Mutating a minibinder against a DUF86 domain-containing protein

The target is a DUF86 domain-containing protein from Arcobacteraceae.

Target sequence: MSDTKRIKFILEKIDDIELFINKFNSIVSLLEDKMGFDATLMCLLQIGETLNKLESEYKNIDKNDIKGAYDVRNFIAHDYEGVNKSLIEGILRHHLPKLKETLTKILE

Starting binder sequence: SPSSAIISFLGAMKILELSARYGFGDLDPVREPVRRVLEEARERGLSQEEIERLLELVFRAAAERRRQ

Predicted complex (target, then binder):
Amino acid sequence: MSDTKRIKFILEKIDDIELFINKFNSIVSLLEDKMGFDATLMCLLQIGETLNKLESEYKNIDKNDIKGAYDVRNFIAHDYEGVNKSLIEGILRHHLPKLKETLTKILE
Amino acid sequence: SPSSAIISFLGAMKILELSARYGFGDLDPVREPVRRVLEEARERGLSQEEIERLLELVFRAAAERRRQ
């Protein structure tokens, strides 16, 4: 499968997650619903799996790239819901929009 | 660069995976070691594979300490 097809697949999964958020009116409400949580997690896993198959040129290490993943303070301030919901919320708020913007520009 | 957003997402997904695998409900035990791995990766230009390997060692060591 070409990298172009992989990127289009990833963008489709991001669109699915955005549809879920809109349907539940918020990220918090989406992740509180068991079906919403499971569907969102499935999409995220498919995105990650497909990203790992891209050519290595898209994955060269940059010090600024690592700072985003390093900033766990923004999504683990509360642990009463379990760390998985907090980490997923952070991914949806901070990482997913940047990923979408980047992948869209690659296809243009 | 396109790598920036991709690496950030994959790093976050790896931390999520490791937290689930090793059963961490609170990241305090791994927060500083994770920060150090990411700092070293930036300074030395480690590959994504190398970063993920180091992150797993951090979580595994923390889990072993938790059992004591």

Every structure and binding outcome here comes from a computed prediction, and none has been measured.

Problem: The binder's Leu16, in helix 1, rests against the target's Asn84, Leu87, Ile88 and Ile91. Its loop residues do little: Asp26 has no steady partner and Leu46 grazes target Ile61. Do L16E, D26H and L46P together make predicted binding better or worse than the starting design, our first reference?

Solution: Worse. Glu16 keeps only target Leu87 and Ile88, while His26 and Pro46 hardly engage. A charge on that greasy patch is a plausible cause, though the mutations are not tested separately.

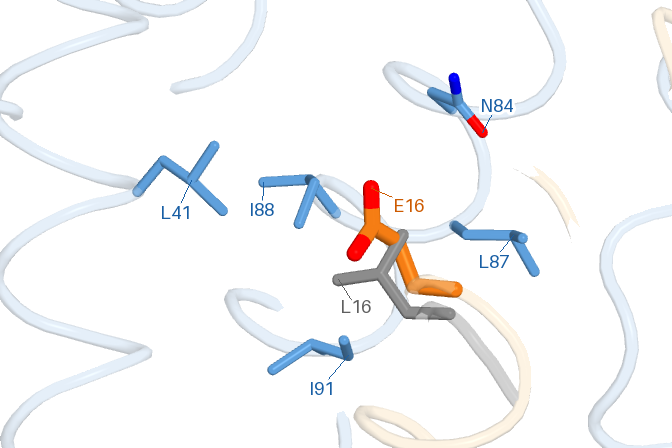
L16E, with the old side chain in gray, the new one in orange, and target residues including Leu87, Ile88 and Ile91 in blue. In every panel, a dashed line is a polar contact in that particular model; the text counts only contacts that most of the models share.

Problem: The binder's Ile6, in helix 1, nestles against target Leu51, Tyr58 and Leu103. Is I6L positive, negative or null for predicted affinity?

Solution: Negative, most likely. Leu6 retains Leu51 and Tyr58 but trades Leu103 for the target's Leu99 and Thr102. Both side chains are equally large and hydrophobic, so shape probably matters here.

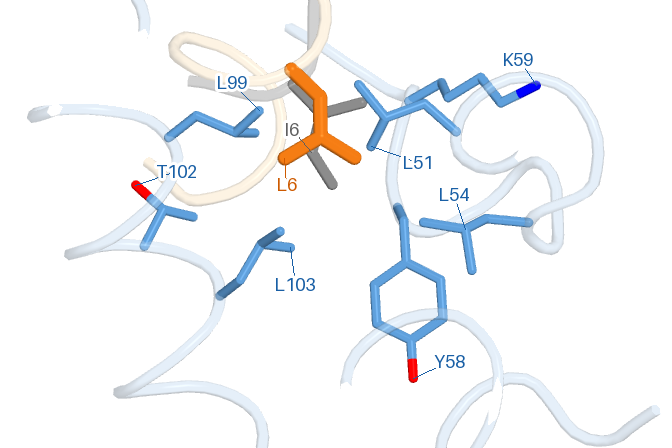
I6L among target Leu51, Tyr58, Leu99, Thr102 and Leu103.

Problem: The binder's Ala12 (helix 1) meets target Ile91 and His95, its Leu27 (loop) meets Ile76, Val83 and Leu87, and its Arg42 (helix 2) skims Lys63 and Lys67. Would you estimate that A12Y, L27V and R42K strengthen, weaken or preserve binding?

Solution: They weaken it greatly, by this estimate. The mutant has no reliable docked position, so its contacts cannot be read. Tyrosine may be too bulky for alanine's space, but the other mutations could contribute.

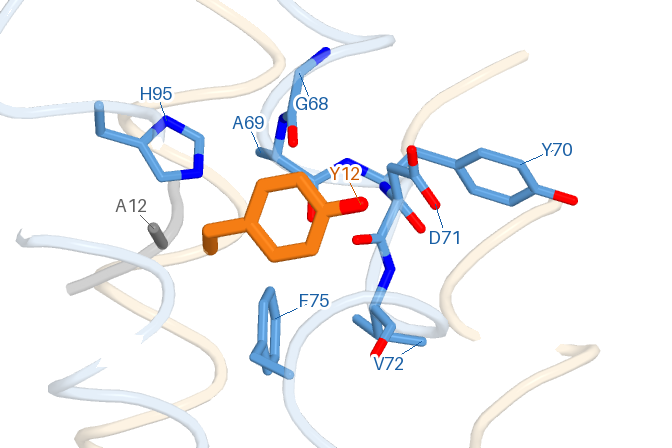
A12Y laid onto the reference pose, near target Tyr70, Phe75 and His95.

Problem: The binder's Ser8, in helix 1, only brushes target Gly68, Ala69 and His95. Is S8E a predicted upgrade over the reference?

Solution: Yes, it's an upgrade. Glu8 settles against Gly68 and Ala69 and forms a salt bridge with the target's Lys98. That attraction apparently outweighs the like charge of nearby target Asp65. This mutant becomes the reference.

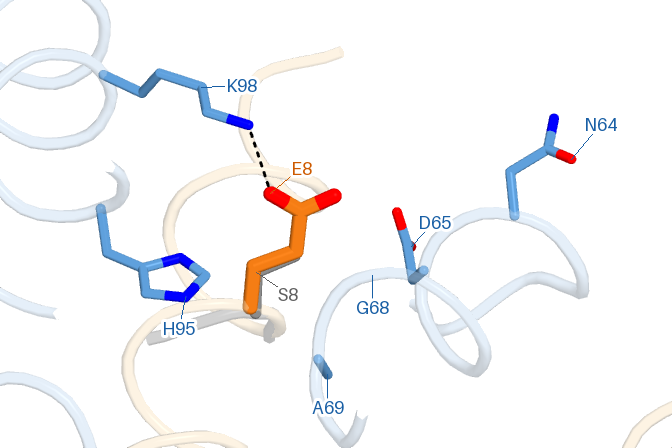
S8E with target Asp65, Gly68, Ala69 and Lys98.

Problem: The binder's Ile51, in helix 3, now leans on target Ile66 and Tyr70. Is predicted binding lost with I51V?

Solution: No, it's preserved. Val51 reaches the same partners, suggesting that isoleucine's extra carbon adds little. With no clear gain, the reference keeps Ile51.

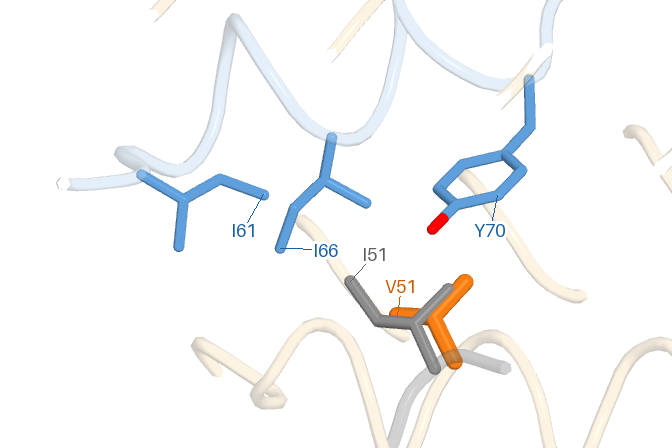
I51V beside target Ile61, Ile66 and Tyr70.

Problem: The binder's Ile15, in helix 1, lies against target Tyr70, Val72 and Leu87. Does I15D leave predicted binding better or worse?

Solution: Far worse. Asp15 only grazes Leu87, the binder shifts, and its Ser3 loses hydrogen bonds to the target backbone at Tyr58 and Asn60. A carboxylate pays heavily to shed its water, and this hydrophobic surface probably offers nothing in return.

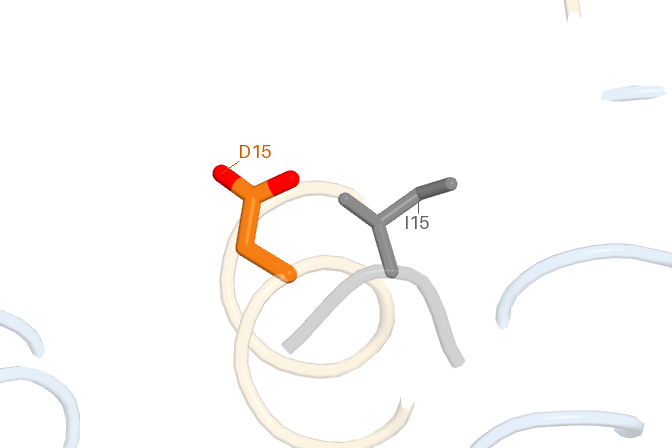
I15D with the old binder laid onto the new pose, where no target residue is close enough to draw.

Problem: The binder's Ala20 just reaches target Asn84, its Arg35 (helix 2) has no steady partner, and its Ile51 touches Ile66 and Tyr70. How do A20R, R35E and I51V rate for predicted affinity: positive, negative or null?

Solution: Null, most likely. Arg20 rests on Asn84, Glu35 brushes target Arg73, and Val51 keeps Tyr70. These positions seem peripheral enough to tolerate change. The reference stands.

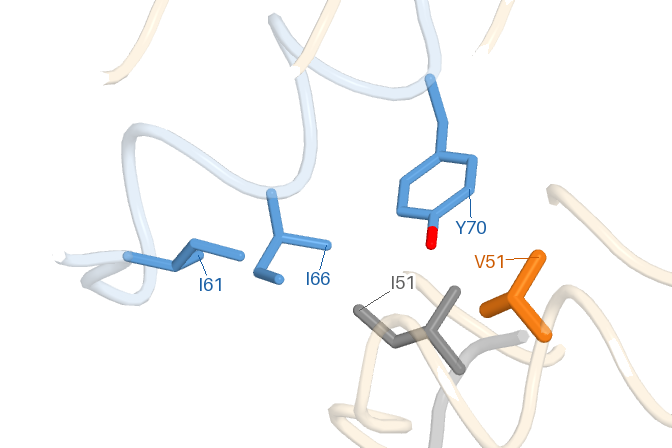
I51V in this mutant, near target Ile66 and Tyr70.

Problem: The binder's Phe9, in helix 1, is surrounded by target Leu44, Ile47, Leu51, Ile91, Leu96 and Leu99. Its Ile6 touches Leu51 and Tyr58, and its Arg31 (helix 2) touches Val72. What is your estimate for I6V, F9A and R31Q: stronger, weaker or unchanged binding?

Solution: Much weaker, by this estimate. The binder docks differently, with Ala9 on target Asp38 and Met42, Val6 grazing Met42, and Gln31 free. Removing the ring from its hydrophobic pocket is the likeliest cause, although F9A is not isolated.

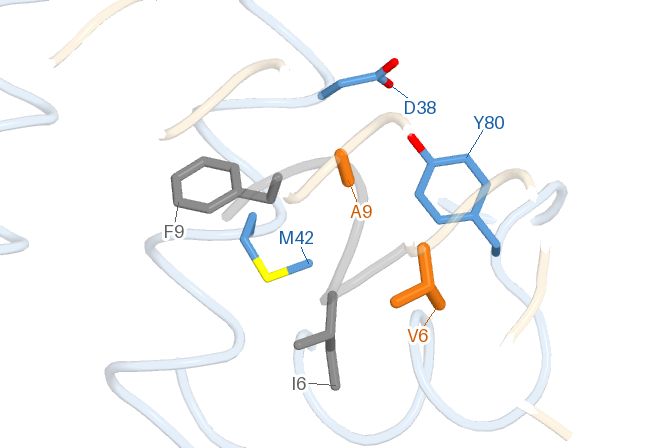
F9A and I6V with the old binder laid onto the new pose, near target Asp38, Met42 and Tyr80.

Problem: The binder's Ile6 sits against target Leu51 and Tyr58. Does I6R count as an upgrade for predicted binding?

Solution: No, it's a large downgrade. Arg6 touches Leu51 and hydrogen bonds to its backbone, but leaves Tyr58. The binder shifts and its Ser3 loses the backbone bonds to target Tyr58 and Asn60. Taken with I6L, this suggests a site that wants a compact hydrophobe of a particular shape.

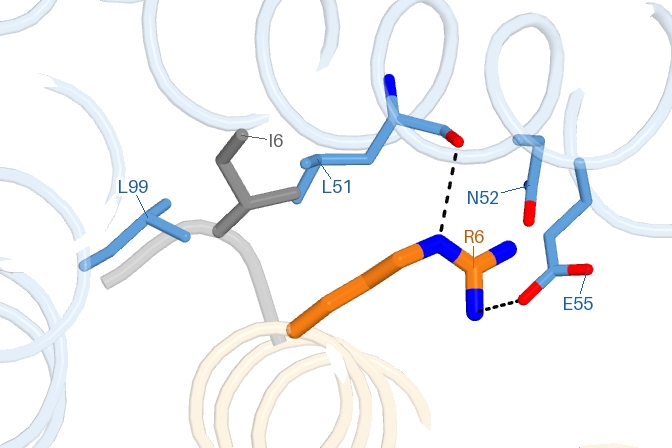
I6R with the old binder laid onto the new pose, near target Leu51, Asn52 and Glu55.

Problem: The binder's Arg42, in helix 2, lies along target Lys63. Does R42L cost predicted binding?

Solution: Yes, binding is predicted to decline. Leu42 moves onto target Ile66. That looks like a reasonable hydrophobic pairing, so the contacts do not explain the loss.

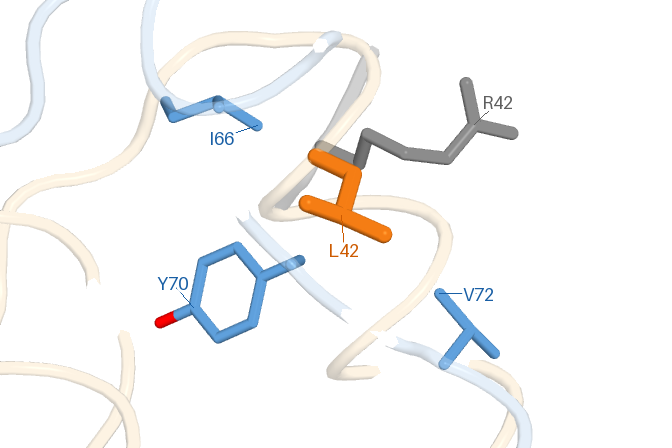
R42L with the old binder laid onto the new pose, near target Ile66, Tyr70 and Val72.

Problem: The binder's Glu8 touches target Gly68 and Ala69 and pairs with Lys98. In helix 3, its Gln48 grazes Tyr70 and its Ile51 meets Ile66 and Tyr70. Is predicted binding better or worse with E8A, Q48P and I51V?

Solution: Much worse. The pose shifts: Ala8 keeps only Gly68, Pro48 meets target Ile61, and Val51 disengages. I51V was harmless alone, so suspicion falls on the lost salt bridge, the proline in a helix, or both.

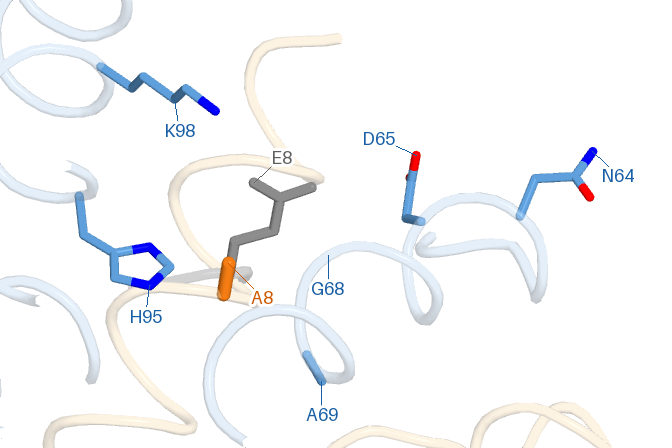
E8A near target Asp65, Gly68, Ala69 and Lys98.

Problem: In helix 2, the binder's Arg31 contacts target Val72 and its Arg42 contacts Lys63. In helix 3, its Glu52 rests on and hydrogen bonds to target Tyr70. Are R31N, R42I and E52Q positive, negative or null for predicted affinity?

Solution: Strongly negative, most likely. The binder shifts, Asn31 hydrogen bonds to target Asn84, and Ile42 and Gln52 have no steady partners. The binder's Leu38 also leaves target Tyr70. Losing hold around that tyrosine may be the cost, but no single mutation can be blamed.

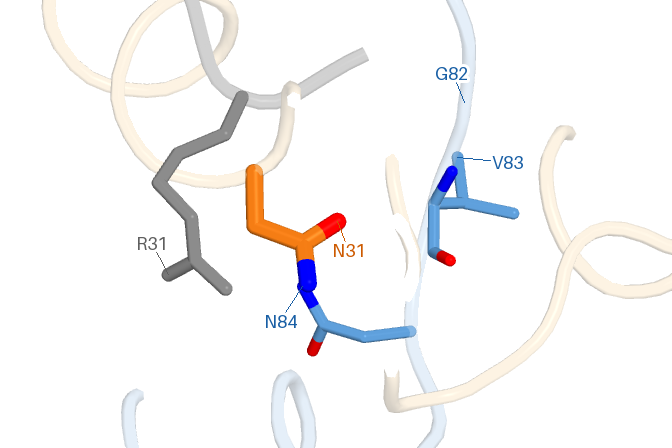
R31N with the old binder laid onto the new pose, near target Gly82, Val83 and Asn84.

Problem: In helix 1, the binder's Ile7 touches target Lys59, Ile61 and Asp65, and its Gly11 skims Ala69 and Tyr70. Its loop residue Gly25 skims Gly82 and Val83. By your estimate, do I7P, G11A and G25D strengthen, weaken or preserve binding?

Solution: They strengthen it, by this estimate, and all three enter the reference. Pro7 keeps Lys59 and Ile61, Ala11 brushes target Tyr70 and Phe75, and Asp25 brushes Val83. The binder's Ser3 gives up its bonds to the target backbone, but its Glu8 gains one at Tyr70 and also meets Phe75. Proline is often tolerated near the start of a helix, and alanine favors helices more than glycine does, so helix 1 may be better seated. The credit belongs to the set.

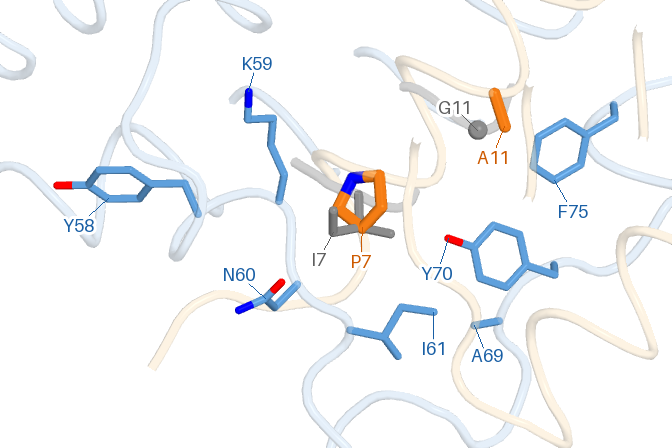
I7P and G11A with target Lys59, Ile61, Tyr70 and Phe75.

Problem: The binder's Leu16 covers target Asn84, Leu87 and Ile88. Is L16K an upgrade on the new reference for predicted binding?

Solution: No, it's a steep downgrade, and the prediction finds no dependable pose. Together with the earlier Glu16 mutant, this suggests that the patch dislikes charge of either sign.

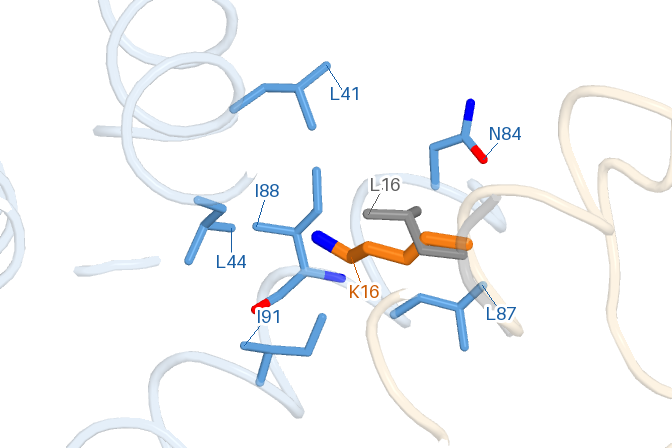
L16K laid onto the reference pose, near target Asn84, Leu87, Ile88 and Ile91.

Problem: In helix 1, the binder's Ser4 grazes target Asp65 and Ala69, and its Leu16 covers Asn84, Leu87 and Ile88. Its Glu8 touches Ala69, Tyr70 and Phe75, bonding to the Tyr70 backbone and Lys98. Is predicted binding lost with S4F, E8D and L16I?

Solution: Yes, predicted binding falls sharply. The pose shifts, Phe4 finds no partner, and Asp8 only brushes target His95. Ile16 sits on target Val83, Leu87, Ile88 and Ile91. Aspartate may be too short to make glutamate's bonds, though the other mutations could share the blame.

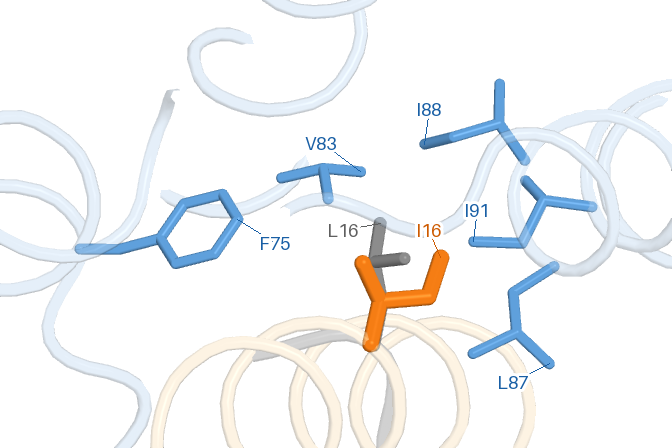
L16I with the old binder laid onto the new pose, near target Val83, Leu87, Ile88 and Ile91.

Problem: The binder's Ala5 (helix 1) touches target Lys98, its Glu8 bonds to Lys98 and the Tyr70 backbone, and its Arg42 now rests on Ile66 and Tyr70. Do A5D, E8Q and R42E leave predicted binding better or worse?

Solution: Far worse. Asp5 adds a hydrogen bond to target Thr102 and Glu42 keeps arginine's partners, but Gln8 merely touches Tyr70, with both bonds gone. This fits a need for charge at position 8, although the added negative charges elsewhere may also hurt.

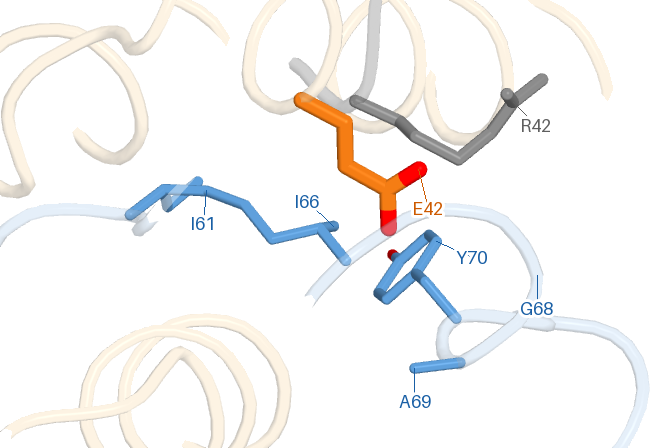
R42E near target Ile61, Ile66 and Tyr70.

Problem: The binder's Pro7 meets target Lys59 and Ile61, its Phe24 (loop) grazes Val83, and its Leu38 (helix 2) lies on Tyr70, Val72 and Phe75. Would you rate P7V, F24H and L38R as positive, negative or null for predicted affinity?

Solution: Negative, most likely. Val7 keeps only Lys59, His24 skims target Asn84, and Arg38 skims His95. As the pose shifts, the binder's Glu8 leaves Tyr70 and Phe75. Arginine probably suits that nonpolar patch poorly, though it is not tested alone.

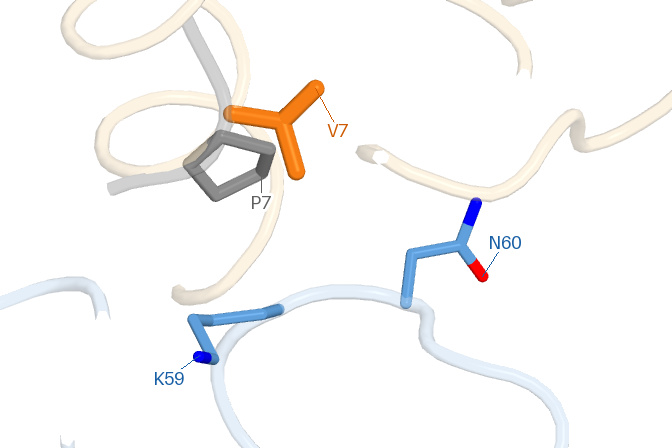
P7V with the old binder laid onto the new pose, near target Lys59 and Asn60.

Problem: In the binder's opening loop, Ser1 hydrogen bonds to target Asp62 and Pro2 rests on Tyr58. Its Leu16 covers Asn84, Leu87 and Ile88. What is your best estimate of how S1H, P2I and L16I affect binding?

Solution: They weaken it greatly, by this estimate. His1 comes free, and Ile2 moves to target Glu101 and Thr102. Ile16 again meets target Val83, Leu87, Ile88 and Ile91, while the binder's Glu8 loses Phe75 and its Tyr70 backbone bond. Both L16I mutants fare badly, hinting that shape matters here too, but each carries other mutations.

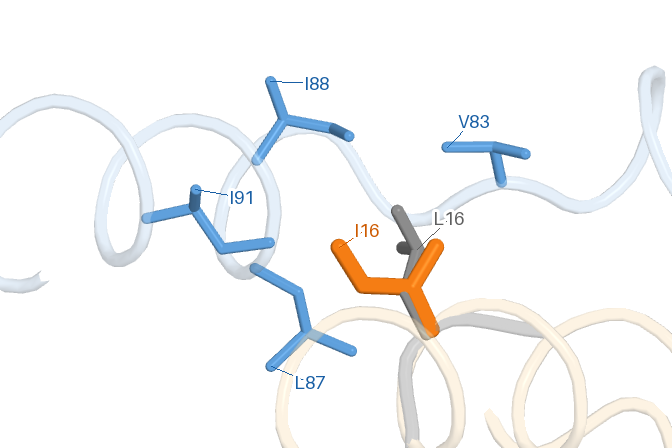
L16I in this mutant, with the old binder laid onto the new pose, near target Val83, Leu87, Ile88 and Ile91.

Problem: The binder's Ser3 (loop) touches target Asp65 and hydrogen bonds to Thr102, its Pro7 meets Lys59 and Ile61, and its Asp28 (helix 2) has no steady partner. Do S3Y, P7W and D28F add up to a predicted upgrade?

Solution: No, it's a downgrade. Tyr3 lies on target Tyr58 and Ile106, but neither Trp7 nor Phe28 engages. The pose shifts and the binder's Glu8 leaves target Tyr70. Bulky rings near the start of helix 1 may unseat it.

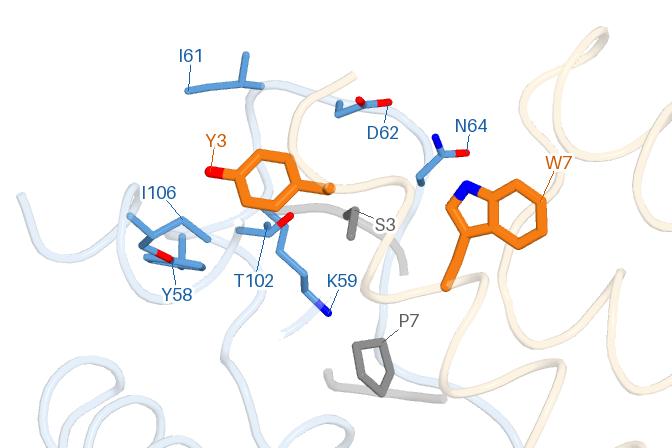
S3Y and P7W near target Tyr58, Lys59, Ile61 and Ile106.

The best design carries S8E together with I7P, G11A and G25D, and is predicted to bind far better than the start, with a confidently modelled interface.

Final binder sequence: SPSSAIPEFLAAMKILELSARYGFDDLDPVREPVRRVLEEARERGLSQEEIERLLELVFRAAAERRRQ

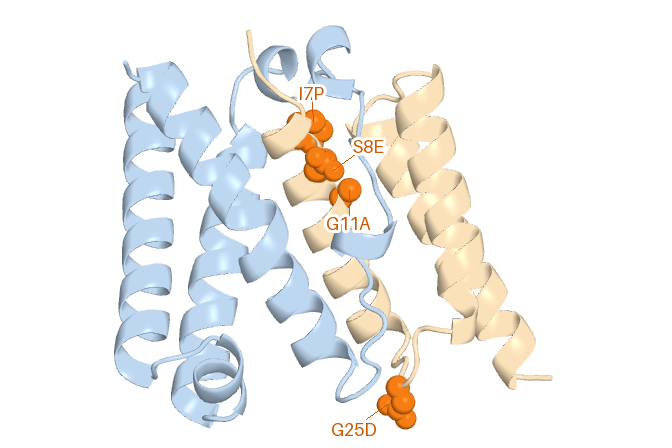
The final complex, with the target in pale blue, the binder in pale orange, and side chains that differ from the start as orange spheres.

The predictions favor a binder whose first helix fills the target's hydrophobic surface with well-fitted side chains. That means isoleucine at position 6 against target Leu51, Tyr58 and Leu103, a hydrophobe at 15 against Phe75 and Leu87, and leucine at 16 against Leu87 and Ile88. Phenylalanine at 9, in the pocket around target Leu44, Ile47 and Leu99, and a small residue at 12 also look important, though that evidence comes from combined mutations.

The favored polar anchor is the binder's Glu8, which has both the length and the charge to reach target Lys98 and the Tyr70 backbone. Pro7, Ala11 and Asp25 are favored as a group. The binder's Leu27 and Leu38 extend the nonpolar contact over target Ile76, Tyr70 and Phe75, and arginine is preferred to leucine at 42. Position 51 tolerates valine, and 20 and 35 appear forgiving.

The predictions argue against charge at binder positions 6, 15 and 16 and, more tentatively, against shrinking Phe9, shortening or neutralizing Glu8, or crowding the start of helix 1 with large rings. Even isoleucine to leucine at position 6 is predicted to cost binding, so this target appears to select for shape as well as hydrophobicity.